# Side-chain replacements in a minibinder designed against a Halomonadaceae phosphohistidine phosphatase

The starting design is a 63-residue minibinder that lays two helices against a phosphohistidine phosphatase from Halomonadaceae. All structures and binding effects described here are inferred by computation, and none has been measured.

Target sequence: MSDRVMIMRHGKAKPGQPDADRELSERGCHDASRMGAWLAASLDEEWRRPLRVVASPFRRAQQTAILVAEPLGLTVETLELITPDDPVEPVIEWLLKHAAGTPWLLVSHMPLVGELTTRLVEGGRGQGMHFPTAAIASLEADVWAAGCARLSGFHTPADIS

Starting binder sequence: MDEADRKMLARMSRKIAELERKIANGAFSSPEDERRTRRIHRDLTALFLRQVREVAEAEAAAQ

A model of the two together, with the target as the first chain:
Amino acid sequence: MSDRVMIMRHGKAKPGQPDADRELSERGCHDASRMGAWLAASLDEEWRRPLRVVASPFRRAQQTAILVAEPLGLTVETLELITPDDPVEPVIEWLLKHAAGTPWLLVSHMPLVGELTTRLVEGGRGQGMHFPTAAIASLEADVWAAGCARLSGFHTPADIS
Amino acid sequence: MDEADRKMLARMSRKIAELERKIANGAFSSPEDERRTRRIHRDLTALFLRQVREVAEAEAAAQ
Repeated sequence: MSDRVMIMRHGKAKPGQPDADRELSERGCHDASRMGAWLAASLDEEWRRPLRVVASPFRRAQQTAILVAEPLGLTVETLELITPDDPVEPVIEWLLKHAAGTPWLLVSHMPLVGELTTRLVEGGRGQGMHFPTAAIASLEADVWAAGCARLSGFHTPADIS
Repeated sequence: MDEADRKMLARMSRKIAELERKIANGAFSSPEDERRTRRIHRDLTALFLRQVREVAEAEAAAQ
């Protein structure tokens, strides 16, 4: 029985300081909302109903997650382990414990989202997959450990237009 | 032990058993598949044993 996790890069952000407080651009908000509507329309009820959402504490990730969660009727939880410079290994350990039987959407940043996805799918320390802003990787796994996941989908705002 | 720990350990155990059967049967699609399978099996087994120890230590500390 496979579990599901979705990994999302935040939407396009405006420049600004401090970095943690940078907000989404108008395009970033639009893209995040479109990805949320797309998920609401395309997710099977089996996965949509129990779905939970966690986001980095950085403003742009929080804003993205709120916009995505709105059409799903979900609240956003904060995960301190998925800020831009955080290592992949603690995130995998978090998934190992918390994603068994629970589908999650993680909203985070490059390079982490790319490195995490690659590590879960391929198992090695290869170069991380590129994520455009607001892109969502969909993963399936029986156990959330390096090399044990399959990439079942990858969607960007351009793909769902 | 709580429900999350139990689910975690059970899923790791089942995956390890699956990998062990694949290795025992030589059911590899390529030499690359064999190397990947053996690496994942080795790494997941080490992780499993560490998680078993950590859960046991946490339960002992709570008593």

On helix 1 of the binder, Met8 and Met12 rest against target Leu96, and Met8 also reaches target Lys97. Binder Arg11 forms a salt bridge with target Asp3 and lies against target Ala100. Binder Lys15 contacts target Val143, while binder Glu18 sits near the like charge of target Asp142.

On helix 2, binder Arg36 hydrogen-bonds to the backbone of target Val121 and Gly147, and binder Ile40 covers that same glycine. Binder Leu47 and Gln51 meet target Leu96, and binder Arg50 forms a salt bridge with target Glu93.

## The surfaces around target Asp3 and Leu96

Under R11F and A46P, predicted affinity for the target goes down sharply. The mutant has no reliably modelled binding position, so its new contacts are unknown. Phenylalanine cannot reproduce the salt bridge between binder Arg11 and target Asp3. Binder Ala46 has no stable target contact, but a proline there removes a backbone hydrogen-bond donor and may distort helix 2. Either replacement could be responsible, and the starting design remains the current lead.

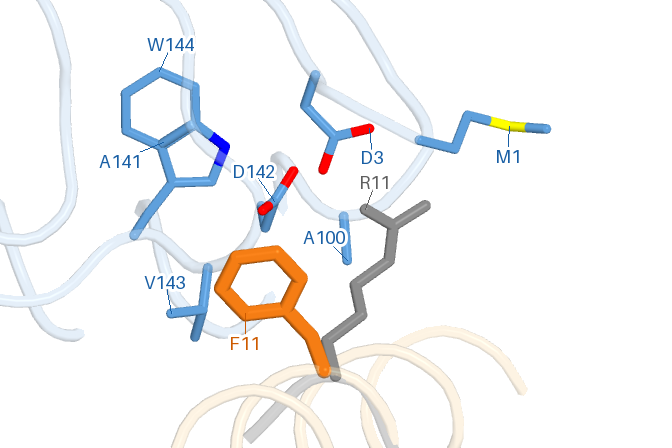
R11F overlaid on the earlier design's pose near target Asp3, Ala100 and Asp142, with the old side chain gray, the new one orange and target residues blue. In every panel, a dashed line is a polar contact in that particular model; the description keeps to bonds found in a majority of the models.

With L44H and L47I on the binder, computed affinity is greatly decreased relative to the current lead. Beforehand, binder Leu44 grazes target Val143 and Ala145, and binder Leu47 rests on target Leu96. The mutant cannot be placed with confidence. Histidine may be too polar for the nonpolar patch, and isoleucine, which branches next to the backbone, may fit less well than leucine. Neither replacement is kept.

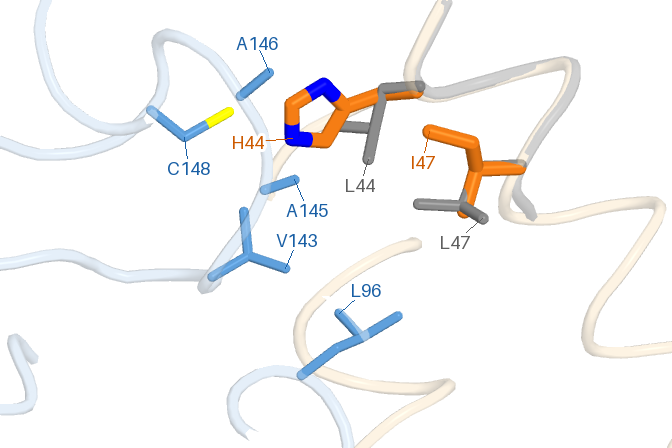
L44H and L47I overlaid on the earlier design's pose, with target Leu96, Val143 and Ala145.

The mutant carrying Q51L and V55I is classed as affinity-enhancing in the prediction. Binder Gln51 lies against target Leu96, whereas the new leucine only brushes it, and binder position 55 makes no lasting contact before or after. The contacts therefore do not explain the gain. Both replacements enter the current lead.

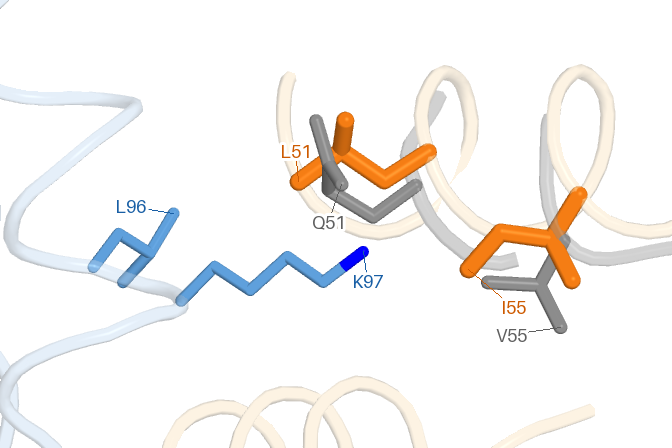
Q51L and V55I, shown with target Leu96 and Lys97.

## Helix 2 and the target segments around Glu122 and Gly147

Under I40T and L51I, predicted affinity goes up, and this mutant becomes the current lead. Binder Thr40 covers target Gly147 as isoleucine does, and binder position 51 keeps its light touch on target Leu96. The larger differences lie elsewhere: binder Arg39 gains a contact with target Gly124, while binder Asp2, Ala4 and Asp5 lose the contacts they make with target Lys97 in the preceding lead. The smaller threonine may let helix 2 settle differently against the target loops, although its effect is not separated from that of L51I.

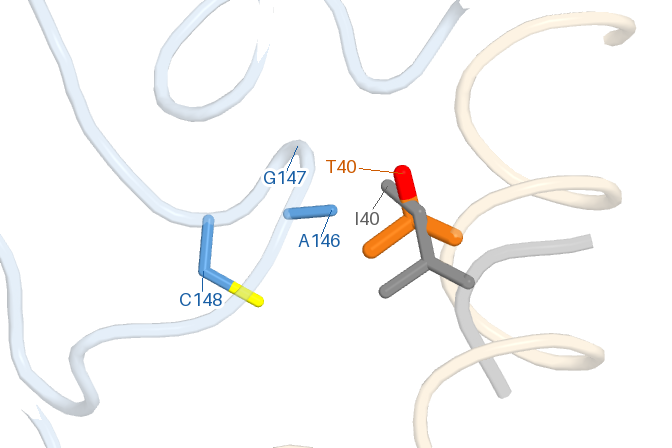
I40T beside target Ala146, Gly147 and Cys148.

With R39S and I51M on the binder, modelled affinity is decreased relative to the current lead. Binder Arg39 hydrogen-bonds to the backbone of target Glu122 and lies along target Gly123 and Gly124, and serine retains none of this. Glycines leave the backbone exposed, which plausibly suits a long side chain tipped with hydrogen-bond donors. Binder Met51 meets target Leu96 more fully than isoleucine does, but any benefit is outweighed, and the pair is dropped.

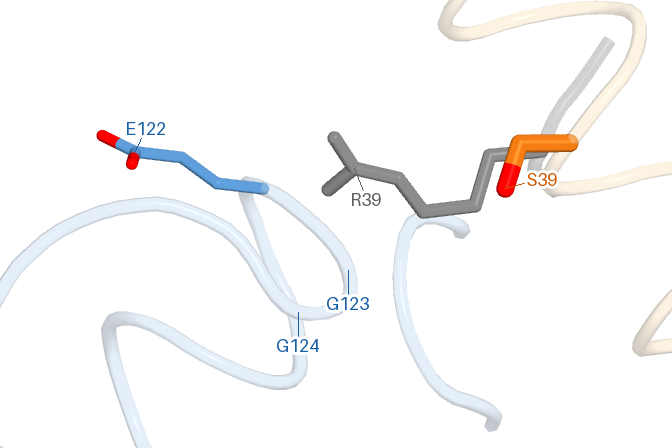
R39S beside target Glu122, Gly123 and Gly124.

For the mutant with E18A and L44K, the predicted classification is strongly affinity-reducing. No dependable arrangement of the complex emerges. Removing binder Glu18 should relieve repulsion from target Asp142, so suspicion falls on binder Lys44, which puts a charge where leucine skims target Val143, Ala145 and Cys148. Taking a charge out of water without a partner is generally costly. E18A is not tested alone, and the current lead is unchanged.

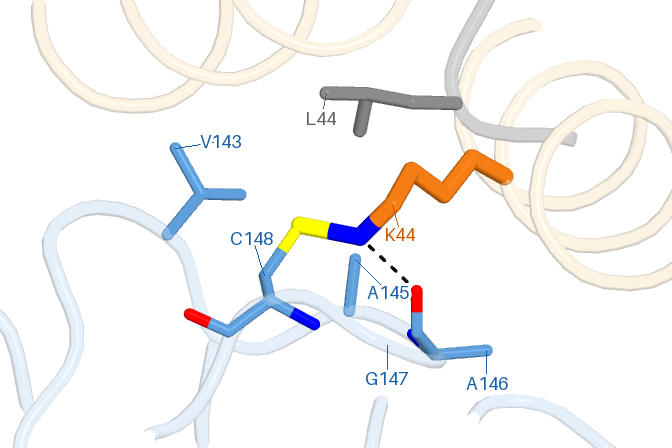
L44K with target Val143, Ala145 and Cys148.

Under R36M and L44Q, expected affinity falls steeply, and the binder's placement becomes uncertain. In the current lead, binder Arg36 makes only glancing contact with target Val121 and Glu122, but methionine gives up both its charge and its hydrogen-bond donors. Glutamine at binder position 44 is neutral yet polar, so if that position is responsible, the difficulty extends beyond charge. Both replacements are discarded.

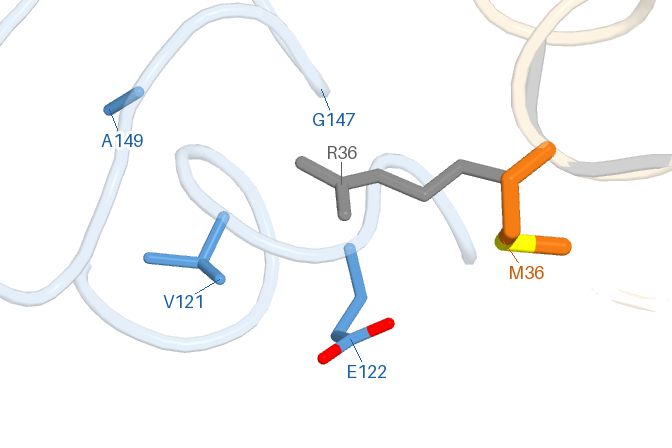
R36M overlaid on the earlier design's pose, near target Val121, Glu122 and Gly147.

With R39K and T40V on the binder, predicted affinity is far below that of the current lead, which stands. Binder Lys39 keeps the positive charge but loses the hydrogen bond to target Glu122 and only grazes target Gly123. Binder Val40, similar to threonine in shape but lacking its hydroxyl, still covers target Gly147. Binder Asp2, Ala4 and Asp5 regain their contacts with target Lys97, suggesting that these apparently conservative replacements together tip the binder back toward its earlier seating.

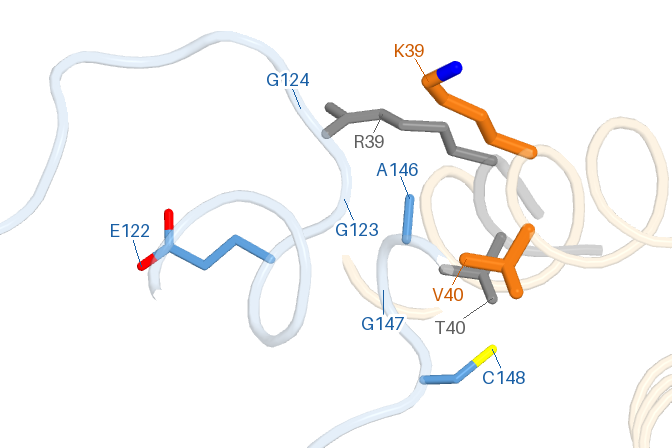
R39K and T40V, with target Glu122 to Gly124 and Ala146 to Cys148.

## Charged binder positions and their neighbors

The mutant combining R11E and L47M is predicted to be affinity-reducing. In the current lead, binder Arg11 pairs with target Asp3, rests on target Ala100 and hydrogen-bonds to the backbone of target Asp142. Glutamate keeps only faint contact with target Ala100, Asp142 and Val143, and its negative charge probably suits this acidic neighborhood poorly. Binder Met47 sits more firmly on target Leu96 than leucine does, and binder Met8 reaches target Lys97, yet the mutant is not retained.

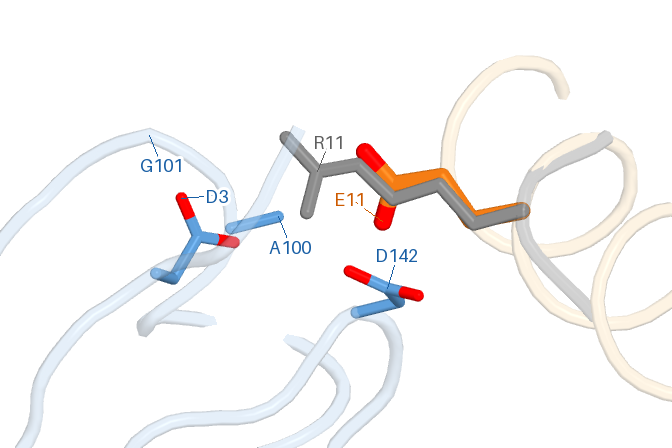
R11E near target Asp3, Ala100 and Asp142.

Under R6E and T40M, computed affinity goes down by a large margin. Binder position 6 has no persistent target contact with either side chain. Binder Met40 extends across target Gly147 to Cys148, but binder Arg39 loses its hydrogen bond to target Glu122 and its contact with target Gly124, while binder Asp5 and Met8 engage target Lys97. The extra bulk may lever helix 2 away from target Glu122, though the charge reversal could also contribute. The current lead stays in place.

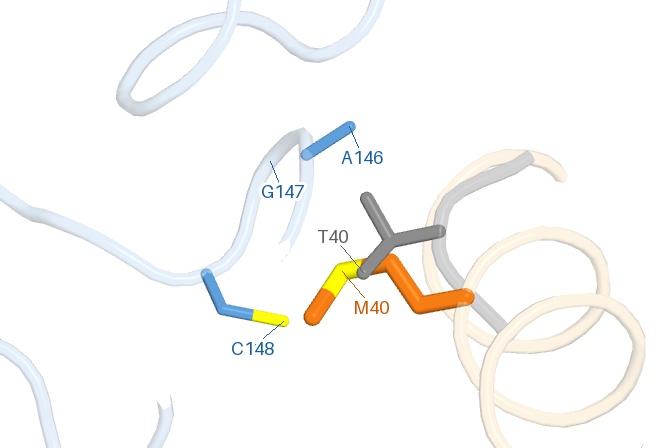
T40M beside target Ala146, Gly147 and Cys148.

With R39V and R50Y on the binder, predicted affinity is decreased relative to the current lead. Neither new side chain holds a target contact. Valine appears too short to follow arginine along target Glu122 to Gly124, and tyrosine cannot form the salt bridge with target Glu93. The loss cannot be apportioned between them, and neither is carried forward.

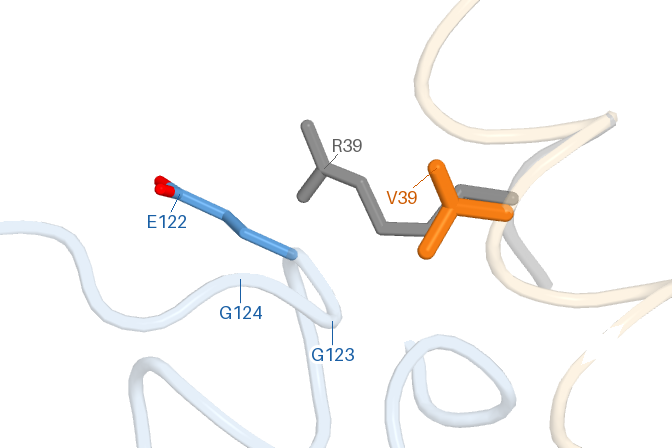
R39V with target Glu122, Gly123 and Gly124.

The mutant bearing R11Y, K15L, R39N and R50Y is computed to be strongly affinity-reducing, and it is set aside. Its bound position is unresolved. The replacements remove the binder's partners for target Asp3, Glu93 and the Glu122 backbone, along with the lysine that lies against target Val143 and Cys148. Losing so much positive charge opposite an acidic surface is a plausible cause.

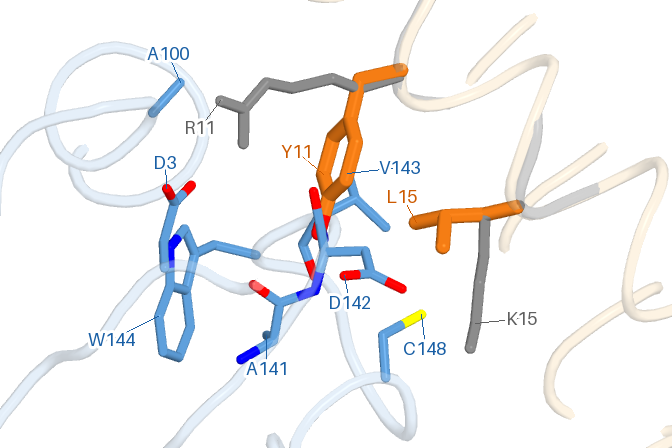
R11Y and K15L overlaid on the earlier design's pose, with target Asp3, Asp142, Val143 and Cys148.

## Helix 1 opposite target Leu96

Under R11F and M12Y, modelled affinity drops sharply, and no trustworthy model of the complex results. The polar contacts of binder Arg11 are no longer possible, and the flexible binder Met12 on target Leu96 gives way to a rigid ring. Adjacent aromatic side chains may be hard to accommodate here. The current lead is kept.

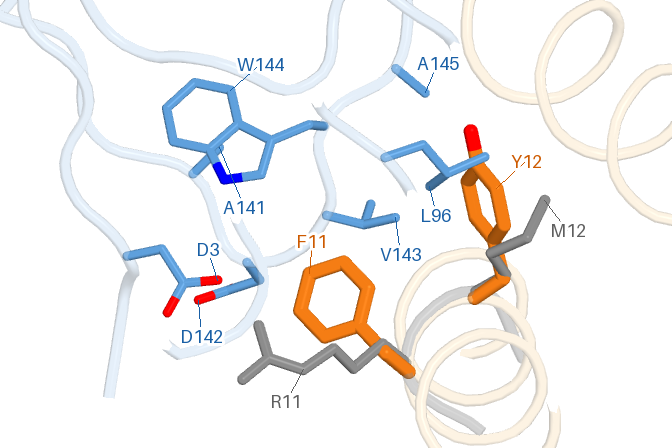
R11F and M12Y overlaid on the earlier design's pose, near target Asp3, Leu96 and Trp144.

With M8F and R11F on the binder, expected affinity is greatly decreased relative to the current lead. The mutant again lacks a well-defined placement and is dropped. Binder Met8 can mold itself to target Leu96 in a way that phenylalanine may not. However, this mutant and the previous one share R11F, so neither shows that an aromatic residue at binder position 8 or 12 is harmful alone.

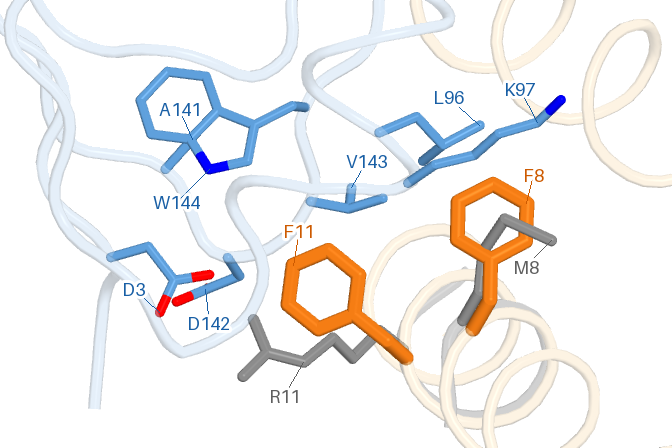
M8F and R11F overlaid on the earlier design's pose, with target Asp3, Leu96 and Lys97.

## Helix 2 near target Val121 and Ala145

For the mutant with K7G, R14K, P31R and R36K, the predicted classification is affinity-enhancing, and all four replacements join the current lead. Binder positions 7, 14 and 31 have no sustained target contact before or after. Where binder Arg36 only brushes target Val121 and Glu122, lysine hydrogen-bonds to the Val121 backbone and lies against Glu122. This is the most visible explanation, but the other replacements may act through helix shape or overall charge. The gain comes even though binder Arg11 loses its salt bridge with target Asp3 and its hydrogen bond to target Asp142.

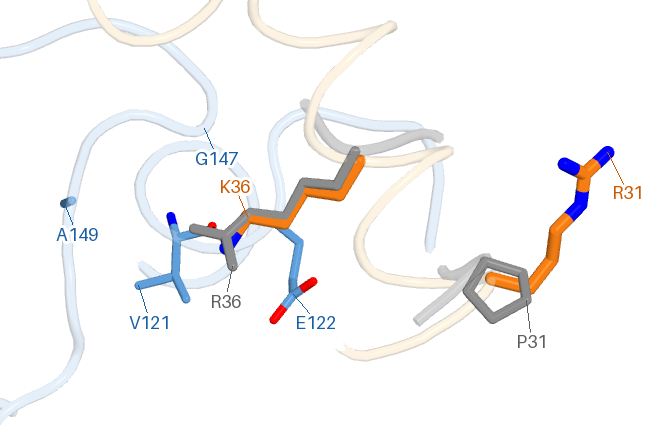
R36K and P31R, shown with target Val121, Glu122 and Gly147.

Under R39P and L44Y, predicted affinity goes down steeply, and the binder can no longer be positioned reliably. Proline cannot make arginine's hydrogen bond to target Glu122 and may kink helix 2. Tyrosine brings a large ring and a hydroxyl to where binder Leu44 lightly meets target Ala145 and Cys148. Either could disturb the interface, and neither is adopted.

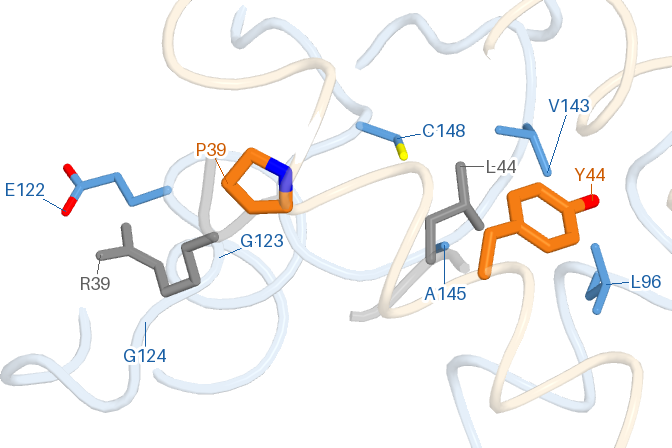
R39P and L44Y overlaid on the earlier design's pose, with target Glu122 to Gly124, Ala145 and Cys148.

## The interface as a whole

The best design carries K7G, R14K, P31R, R36K, I40T, Q51I and V55I relative to the start. Its predicted binding is far better than that of the starting design, and its interface is modelled with confidence.

Final binder sequence: MDEADRGMLARMSKKIAELERKIANGAFSSREDERKTRRTHRDLTALFLRIVREIAEAEAAAQ

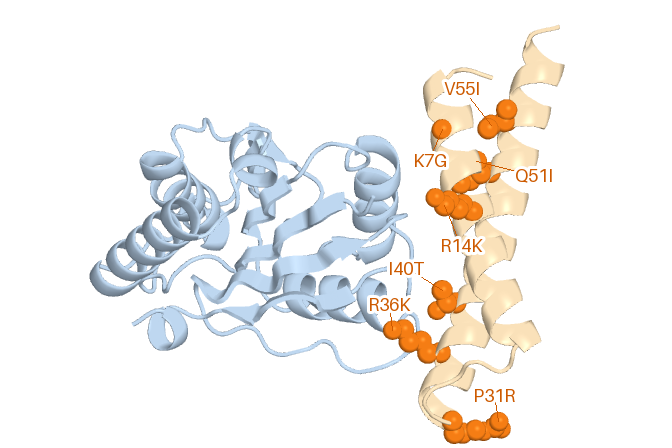
The whole final complex, with the target pale blue, the binder pale orange and side chains that differ from the start as orange spheres.

The predictions favor a binder whose helix 2 engages exposed target backbone. The preferred combination is lysine at binder position 36 to hydrogen-bond to target Val121, arginine at 39 to run along target Glu122 to Gly124, and a small, polar threonine at 40 over target Gly147. On helix 1, the flexible, nonpolar binder Met8 covers target Leu96, and the long chain of binder Lys15 lies on target Val143 and Cys148. Binder Glu18 remains near target Asp142, a like-charge pairing that appears tolerated.

The predictions disfavor every mutant that replaces binder Arg39, even with lysine, and every one that exchanges binder Leu44 for a polar, charged or aromatic residue. Mutants with aromatic or acidic residues at binder position 11 also fare poorly, although the salt bridge there appears dispensable, as do mutants with new prolines within helix 2. Added contact with target Lys97 does not rescue a weakened hold on target Glu122 to Gly124. Because every mutant combines replacements, these preferences are best supported as combinations and remain inferences for any single position.